User: The target is an Fe2+-dependent dioxygenase from Bacteroidota.

Target sequence: MQQLPSSLLVLPSVLSEAALSEIDVLLPQIPFEDGKNTASGAAREVKHNQQASRTPNAAKQRVQEIVFAALAQHPVVKMAFMPKAILPPVISRYSNGNTYGWHTDSPIMSDGGQTIRVDLSATLFLSQPETYTGGELVIHTPTGFVPFKGKKGDVVIYPTTRLHCVNPVTEGERVAAVTWMQSFIKDTGQRELIFQLKSVEESVGSRDPLSTEHLLLQQVYANLVRMWSEV

Starting minibinder: FEYIDELFRKYPDLSVMQIYNRAYSRFYEENKDSPDFKKLLKEFLKEFRRQFKKYRGGKGMTPEEKAFDAFLKSLR

Predicted complex (target, then binder):
Amino acid sequence: MQQLPSSLLVLPSVLSEAALSEIDVLLPQIPFEDGKNTASGAAREVKHNQQASRTPNAAKQRVQEIVFAALAQHPVVKMAFMPKAILPPVISRYSNGNTYGWHTDSPIMSDGGQTIRVDLSATLFLSQPETYTGGELVIHTPTGFVPFKGKKGDVVIYPTTRLHCVNPVTEGERVAAVTWMQSFIKDTGQRELIFQLKSVEESVGSRDPLSTEHLLLQQVYANLVRMWSEV
Amino acid sequence: FEYIDELFRKYPDLSVMQIYNRAYSRFYEENKDSPDFKKLLKEFLKEFRRQFKKYRGGKGMTPEEKAFDAFLKSLR
């Protein structure tokens, strides 16, 4: 029996068709460099890819803004993960045997003037899966290795407590935006419970918004957020 | 691919995942510019799985090791 943790979500079409079309125009204008430049420690040793150059570039910045806005404004992302901070996305590119070996992300990250506790990782796919071979994001769970190869515009969001890799890309080119988030709710289990509770509260509210049950669910939700959040 | 054997011998306490990281990184750096990269990758994966079974399969693999072997088989 496979255990499917609710803290790990695949969200389809987080980027609209209009956003994807704009990104497609912008990506060719972005220079790429060795991906090791943004990795440290053991992760650096197993990172074999490219990423958008750290040199200022307007096209890169626009892609980062589009991705950030899509994540920050997404109602399910807000409800499931309650992000306090989202780092500027890193645009990654894999081809010609490029891979990212098994690692966990740094528990603390800095991006110039912003330092966060890293609770969540997000991978937003910018290539159609049929245009490249390999390149699955694989996450190690208690029940096994779970591969993700999403459609262009999909996102996978998962807790940074898990080992993960990107399988070698042997044909074509895998482009993705990767970012990290700090949640108001540090604990993965508490985030899962809050998400389940909010989902039930919305379901009850859609059927009977004036019910006593809806009001009590709103109260429990608010009180749990007050009890568990860290600002 | 003699370094795969060396890694399993030298590091009996490392997980197969850690050994794979080291082995693949060396394979990649040695072969990334080869026109035969895809062929060499298939040979590397086959040999890695053979050595993994040789060194860790004798007393039965753990559930994590069995899952990792299945993961390796899925790489194409």
């Amino acid at each position: 029996m496979q255990q499917l943790p609710s803290s790990l979500l695949v969200l389809p079409s987080v980027l609209s068709e209009a956003a994807l079309s704009e990104i497609d125009v912008l990506l060719p204008q972005i220079p790429f460099e060795d991906g090791k430049n943004t990795a440290s420690g053991a992760a650096r040793e197993v990172k074999h890819n490219q990423q958008a150059s750290r040199t200022p570039n307007a096209a890169k910045q626009r892609v980062q803004e589009i991705v950030f806005a899509a994540l920050a404004q997404h109602p399910v992302v807000k409800m499931a993960f309650m992000p306090k901070a989202i780092l500027p996305p890193v645009i990654s590119r894999y081809s010609n045997g490029n891979t990212y070996g098994w690692h966990t992300d740094s528990p603390i990250m800095s991006d110039g003037g912003q330092t966060i506790r890293v609770d969540l990782s997000a991978t937003l796919f910018l290539s159609q899966p049929e245009t490249y071979t390999g390149g699955e994001l694989v996450i190690h769970t208690p029940t096994g290795f779970v591969p993700f190869k999403g459609k262009k515009g999909d996102v996978v969001i998962y807790p940074t407590t898990r080992l993960h890799c990107v399988n070698p890309v042997t044909e074509g080119e895998r482009v993705a935006a990767v970012t990290w988030m700090q949640s108001f709710i540090k604990d993965t289990g508490q985030r899962e419970l809050i998400f389940q509770l909010k989902s039930v509260e919305e379901s009850v509210g859609s059927r009977d918004p004036l019910s006593t049950e809806h009001l009590l669910l709103q109260q429990v939700y608010a009180n749990l957020v007050r009890m568990w959040s860290e600002v | 691919f003699e370094y795969i054997d060396e890694l399993f011998r030298k590091y009996p306490d490392l997980s197969v995942m850690q050994i794979y990281n080291r082995a693949y990184s060396r394979f990649y750096e040695e072969n990334k510019d080869s026109p035969d990269f895809k062929k060499l990758l298939k040979e590397f994966l086959k040999e890695f799985r053979r050595q993994f079974k040789k060194y860790r399969g004798g007393k039965g693999m753990t559930p994590e090791e069995k899952a990792f072997d299945a993961f390796l088989k899925s790489l194409r």

All structures and binding outcomes here are computed predictions, not measurements.

If we make N21M in the binder, do we lose affinity?

Reply: Yes, predicted affinity falls sharply. Asn21, in the binder's second helix, rests against the target's Val46, Gly101 and Trp102 and hydrogen-bonds to the Trp102 backbone. With methionine, no reliable bound structure emerges. The longer, nonpolar side chain cannot replace the amide's hydrogen bond, which is a likely reason. The starting sequence remains the working design.

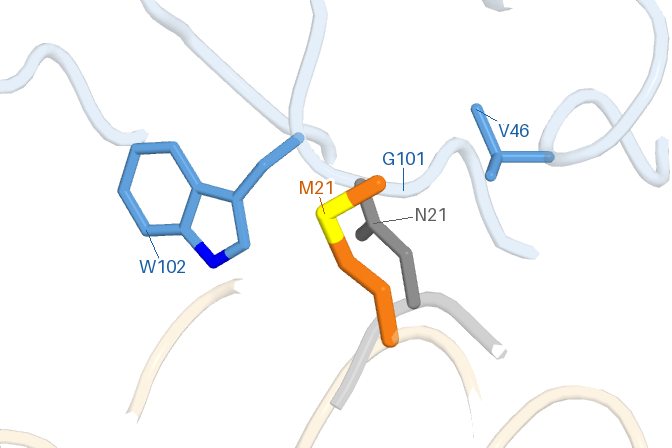
N21M beside target Val46, Gly101 and Trp102, with the old side chain gray, the new one orange and target residues blue. Each close-up shows one of several predicted models, with close polar atoms joined by dashes; a bond that most other predictions lack is treated as absent in the text.

User: Is M17F harmful or helpful?

Reply: Neither, apparently: predicted binding is about the same. Met17, also in helix 2, touches the target's Trp102, His140, Phe145 and Leu163, and phenylalanine meets the same residues. This largely hydrophobic patch seems to accept either side chain. The swap is not kept.

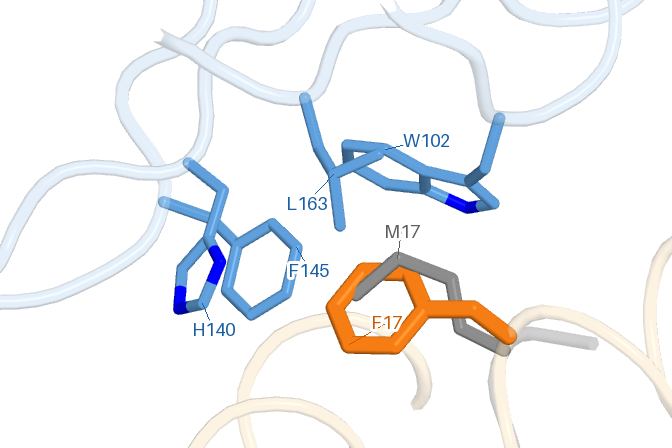
M17F with target Trp102, His140, Phe145 and Leu163.

User: Does the Y28N mutant lose affinity for the target?

Reply: Yes, affinity is predicted to drop. Tyr28 in helix 2 lies against the target's His48 and Gly97 and hydrogen-bonds to Asn98. The mutant cannot be placed on the target with confidence, perhaps because asparagine is too short to cover these loop residues. Tyr28 stays.

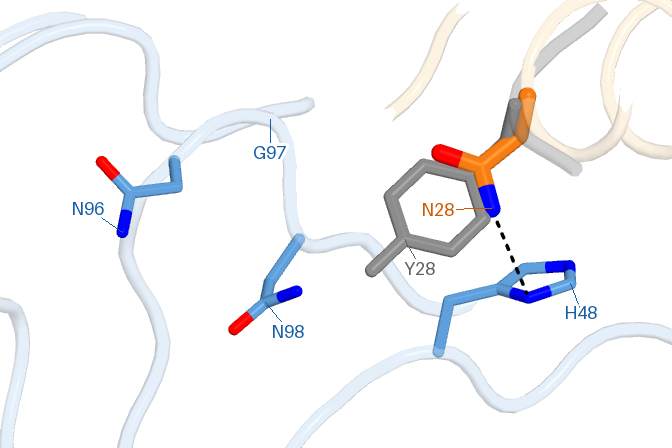
Y28N with target His48, Asn96, Gly97 and Asn98.

User: Would M17F + F68A be considered an affinity-maturing change?

Reply: No, it erodes predicted affinity, and the bound arrangement becomes uncertain. Phe68 in helix 4 normally leans on the target's Trp102 and Phe145, and alanine has no ring to offer them. Since M17F alone is neutral, F68A is the likelier cause. Neither swap is kept.

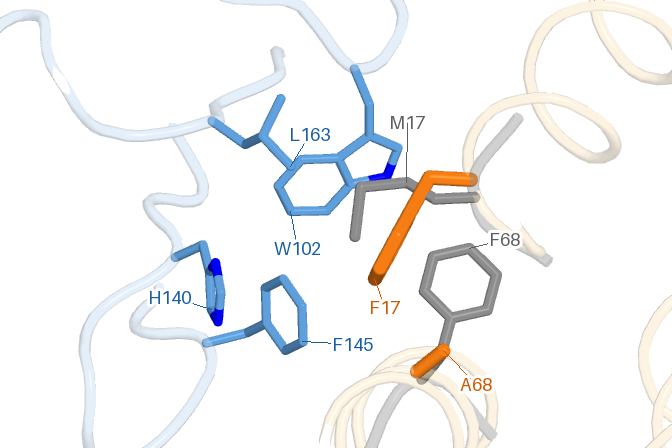
M17F + F68A with target Trp102, His140, Phe145 and Leu163.

User: Is the effect of N21Q on affinity positive, negative, or null?

Reply: Strongly negative in the prediction, with no dependable binding mode. Glutamine retains the amide but carries it one carbon farther out. Taken with N21M, this suggests that the fit against the target's Trp102 backbone depends on asparagine's length as well as its polarity. Asn21 stays.

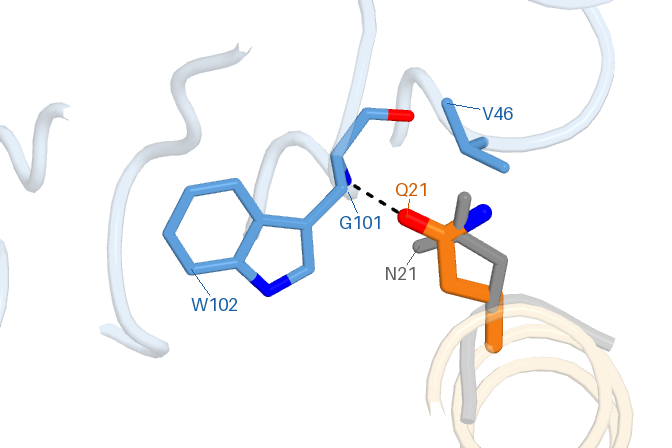
N21Q with target Val46, Gly101 and Trp102.

User: If we make K38Q + F68Q, do we lose affinity?

Reply: Yes, computed affinity falls, and it is unclear how the mutant would sit. Lys38 in helix 3 contacts the target's Thr170 and forms a salt bridge with Glu171. One swap removes that positive charge, while the other replaces the ring facing target Trp102 and Phe145 with a polar group. Either could be responsible, and both are dropped.

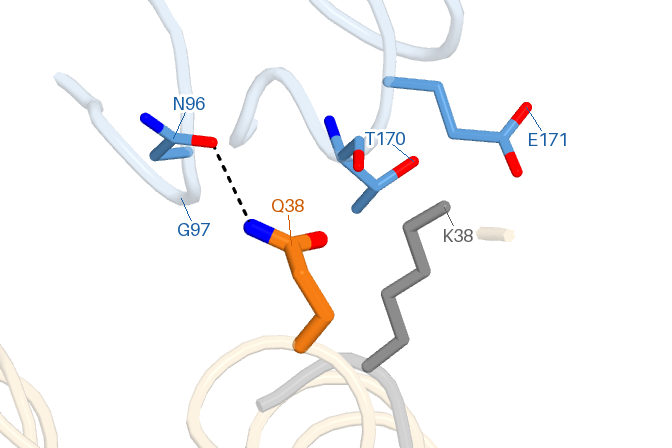
K38Q with target Asn96, Gly97, Thr170 and Glu171.

User: Is F68I + L75Y harmful or helpful?

Reply: Very harmful, going by the prediction, which yields no trustworthy complex. Isoleucine is hydrophobic but lacks the flat face of Phe68. Tyrosine adds bulk where Leu75, in the binder's terminal loop, meets target Asn167. Their effects cannot be separated, and the working design is unchanged.

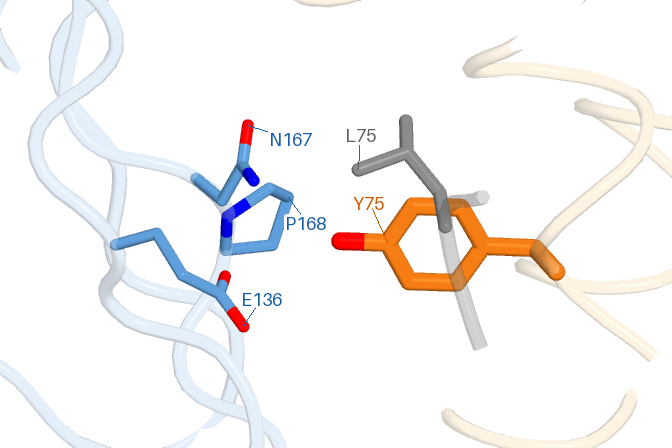
L75Y, laid onto the earlier design's pose, with target Glu136, Asn167 and Pro168.

User: Does the F71Y mutant lose affinity for the target?

Reply: No, it gains a great deal of predicted affinity. Phe71 in helix 4 sits against the target's Trp102, Val138 and Phe145. Tyrosine preserves those contacts and adds a hydrogen bond to Asn167, on a target strand. The hydroxyl probably explains the gain, since it finds a polar partner while the ring stays packed. Binder Met17 does lose touch with target His140. This mutant becomes the working design.

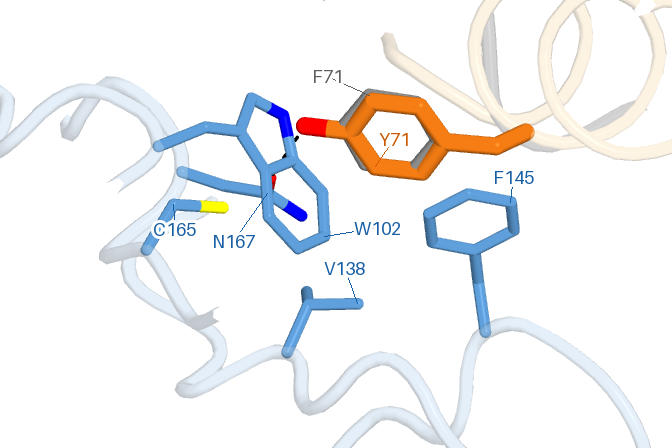
F71Y with target Trp102, Val138, Phe145, Cys165 and Asn167.

User: Would A67Q count as affinity-maturing?

Reply: No, modelled affinity stays flat. Ala67 in helix 4 touches target Phe145, and glutamine does the same without finding a hydrogen-bond partner. Elsewhere, binder Lys38 picks up contact with target Thr170, to no evident benefit. The working design keeps alanine.

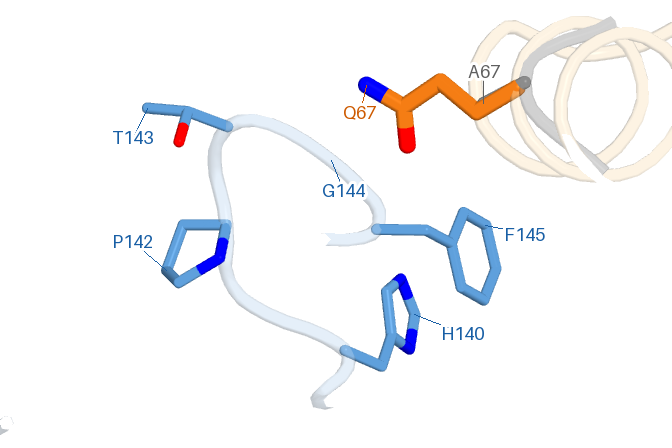
A67Q with target His140, Pro142, Thr143, Gly144 and Phe145.

User: Is the effect of M17P + A67Q positive, negative, or null?

Reply: Positive for predicted affinity. Pro17 still meets target Trp102 and Leu163 but gives up Phe145. Gln67 now hydrogen-bonds to the target's His140 and the backbone of Pro142, while lying against Gly144 and Phe145. Binder Leu75 slips away from target Asn167.

Because A67Q alone changes little, the swaps may cooperate, with the compact proline leaving room for glutamine to reach its partners. Both enter the working design.

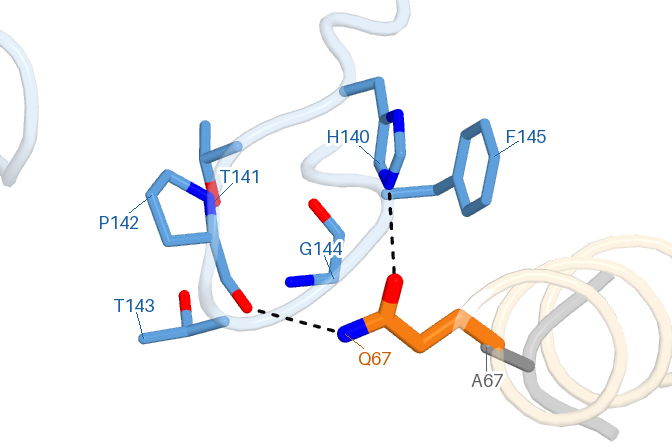
A67Q with target His140, Thr141, Pro142, Thr143, Gly144 and Phe145.

User: If we make L75T, do we lose affinity?

Reply: No, affinity is expected to hold. Leu75 now only grazes target Asn167, as does the smaller, more polar threonine, so there seems to be little at stake here. Leucine stays.

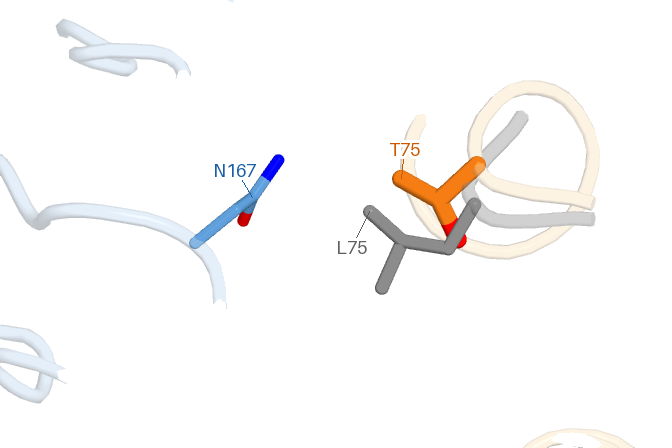
L75T with target Asn167.

User: Is S25F + Q67N harmful or helpful?

Reply: Harmful to predicted binding, apparently. Ser25 in helix 2 hydrogen-bonds to target His48, whereas phenylalanine merely rests against it. Asn67 still touches target Gly144 and Phe145 but loses the bonds to His140 and Pro142, presumably for lack of reach.

Binder Glu64 gains a hydrogen bond to target His140, and binder Leu75 returns to target Asn167, but these do not appear to compensate. Either swap could account for the loss, and neither is kept.

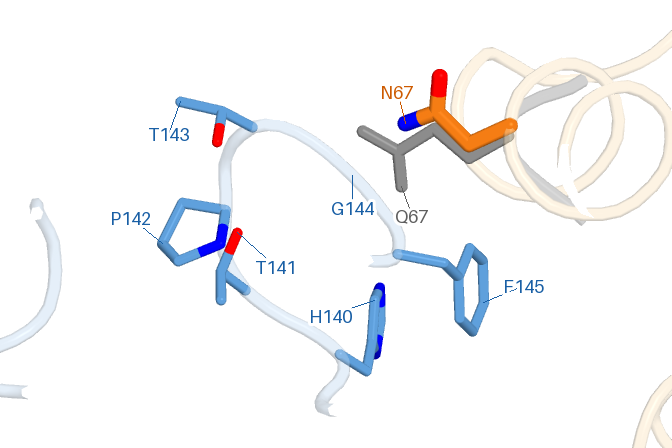
Q67N with target His140, Thr141, Pro142, Thr143, Gly144 and Phe145.

User: Does the P17M + S25R mutant lose affinity for the target?

Reply: Yes, modelled affinity is lost. Arg25 forms a salt bridge with target Glu45 and touches His48, but lacks serine's hydrogen bond. Met17 regains target Phe145, and binder Leu75 regains target Asn167. Meanwhile, binder Gln67 loses its bonds to target His140 and Pro142 and its contact with Gly144.

This fits the idea that methionine at 17 keeps Gln67 from its partners, although S25R may also contribute. The working design retains Pro17 and Ser25.

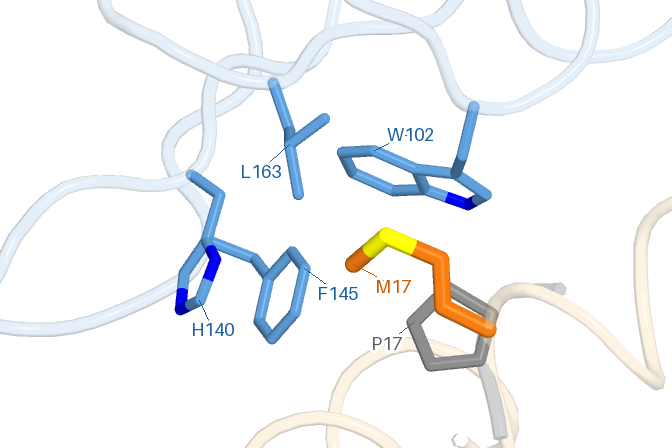
P17M with target Trp102, His140, Phe145 and Leu163.

User: Would L45F be considered an affinity-maturing change?

Reply: Yes, it is predicted to mature affinity. The binder's Leu45, in helix 3, has no stable contact with the target, and phenylalanine only brushes target Pro168, so direct contact hardly explains the gain. Elsewhere, binder Tyr20 now meets target Trp102, and binder Glu64 meets target His140. The larger ring may adjust how the binder's helices sit together. Phe45 joins the working design.

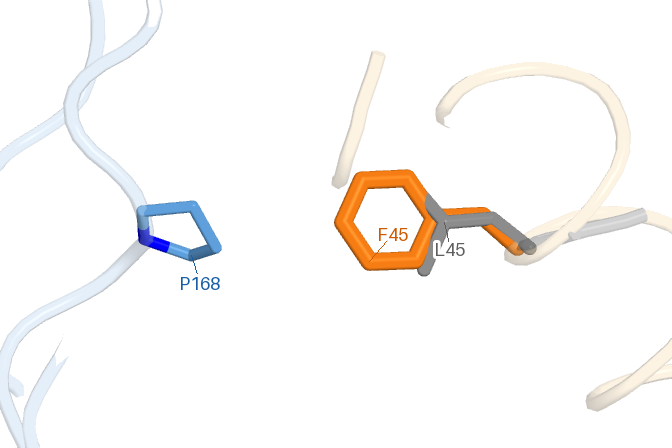
L45F with target Pro168.

User: Is the effect of E64Q on affinity positive, negative, or null?

Reply: Null, as computed. Glu64 in helix 4 lies against target His140. Glutamine keeps that contact and also reaches Phe145, with no clear benefit. The negative charge seems dispensable, but the swap is not adopted.

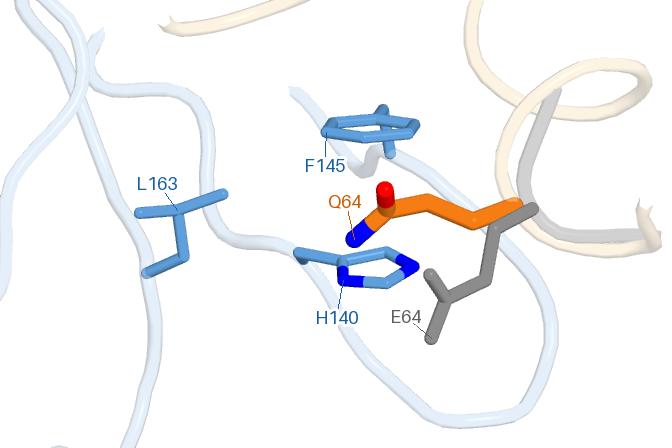
E64Q with target His140, Phe145 and Leu163.

User: If we make Y24R, do we lose affinity?

Reply: Yes, predicted affinity falls steeply. Tyr24 in helix 2 hydrogen-bonds to the backbone of target Gly97 and lies against Thr99 and Pro168. Arginine makes the same contacts, and binder Leu41 even gains one with target Pro168, so the contacts do not account for the drop. Possibly a flexible, charged chain fills this site less well than a rigid ring. Tyr24 stays.

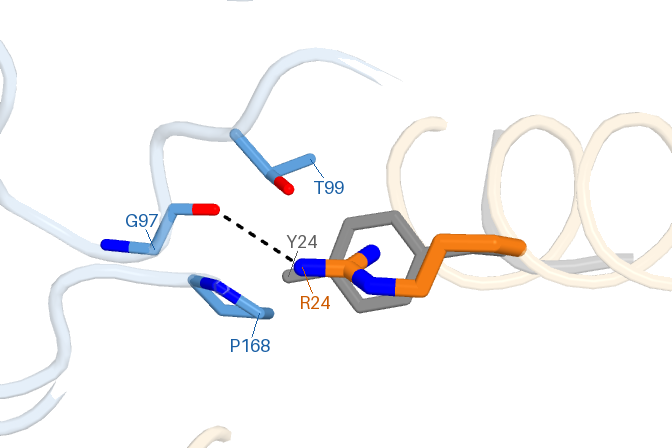
Y24R with target Gly97, Thr99 and Pro168.

User: Is Y28F + R76M harmful or helpful?

Reply: Neither, apparently, as predicted binding barely moves. Phe28 stays against target His48 and Gly97 but loses the hydrogen bond to Asn98. Position 76, at the binder's end, makes no lasting target contact with either side chain. Set beside Y28N, this suggests that the ring matters more than the hydroxyl, unless R76M masks a loss. Neither swap is carried forward.

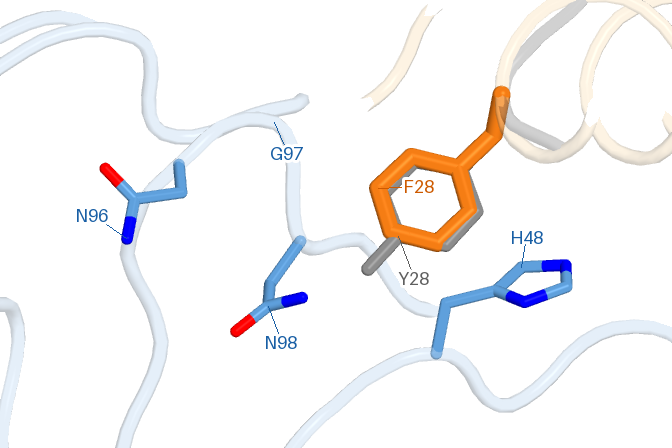
Y28F with target His48, Asn96, Gly97 and Asn98.

User: Which design ranks best overall?

Reply: The one carrying M17P + L45F + A67Q + F71Y. It is predicted to bind far better than the start, and its interface is modelled with confidence.

Its sequence: FEYIDELFRKYPDLSVPQIYNRAYSRFYEENKDSPDFKKLLKEFFKEFRRQFKKYRGGKGMTPEEKQFDAYLKSLR

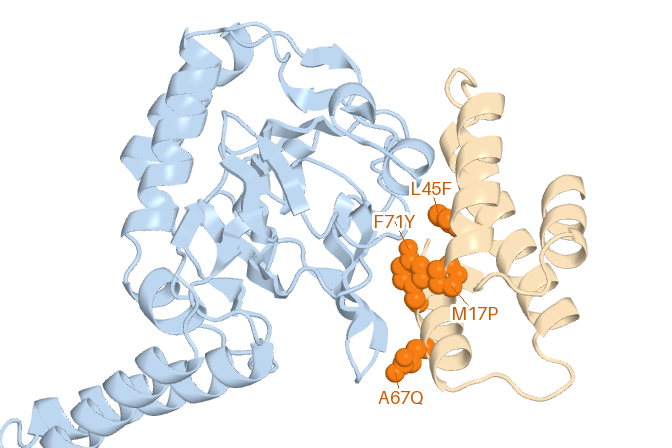
The whole final complex, with the target pale blue, the binder pale orange and the side chains that differ from the start as orange spheres.

User: What does this target want from a binder?

Reply: The predictions favor aromatic rings over the target's Trp102 and Phe145. Binder position 71 does best with tyrosine, which also hydrogen-bonds to target Asn167. Phenylalanine looks preferable at 68, although its replacements all come paired with other swaps. Along the target loop around Gly97, the predictions favor tyrosine at binder position 24 and an aromatic ring at 28.

They also favor polar side chains of a particular reach: Asn21 for the target's Trp102 backbone, and Gln67 for target His140 and Pro142 when accompanied by the compact Pro17. Phenylalanine at 45 appears to help indirectly. Ser25 and Lys38, which pair with target His48 and Glu171 respectively, are reasonable to retain, though neither is tested alone.

The predictions argue against lengthening the side chain at 21, putting arginine at 24, or removing the rings at 28 and 68.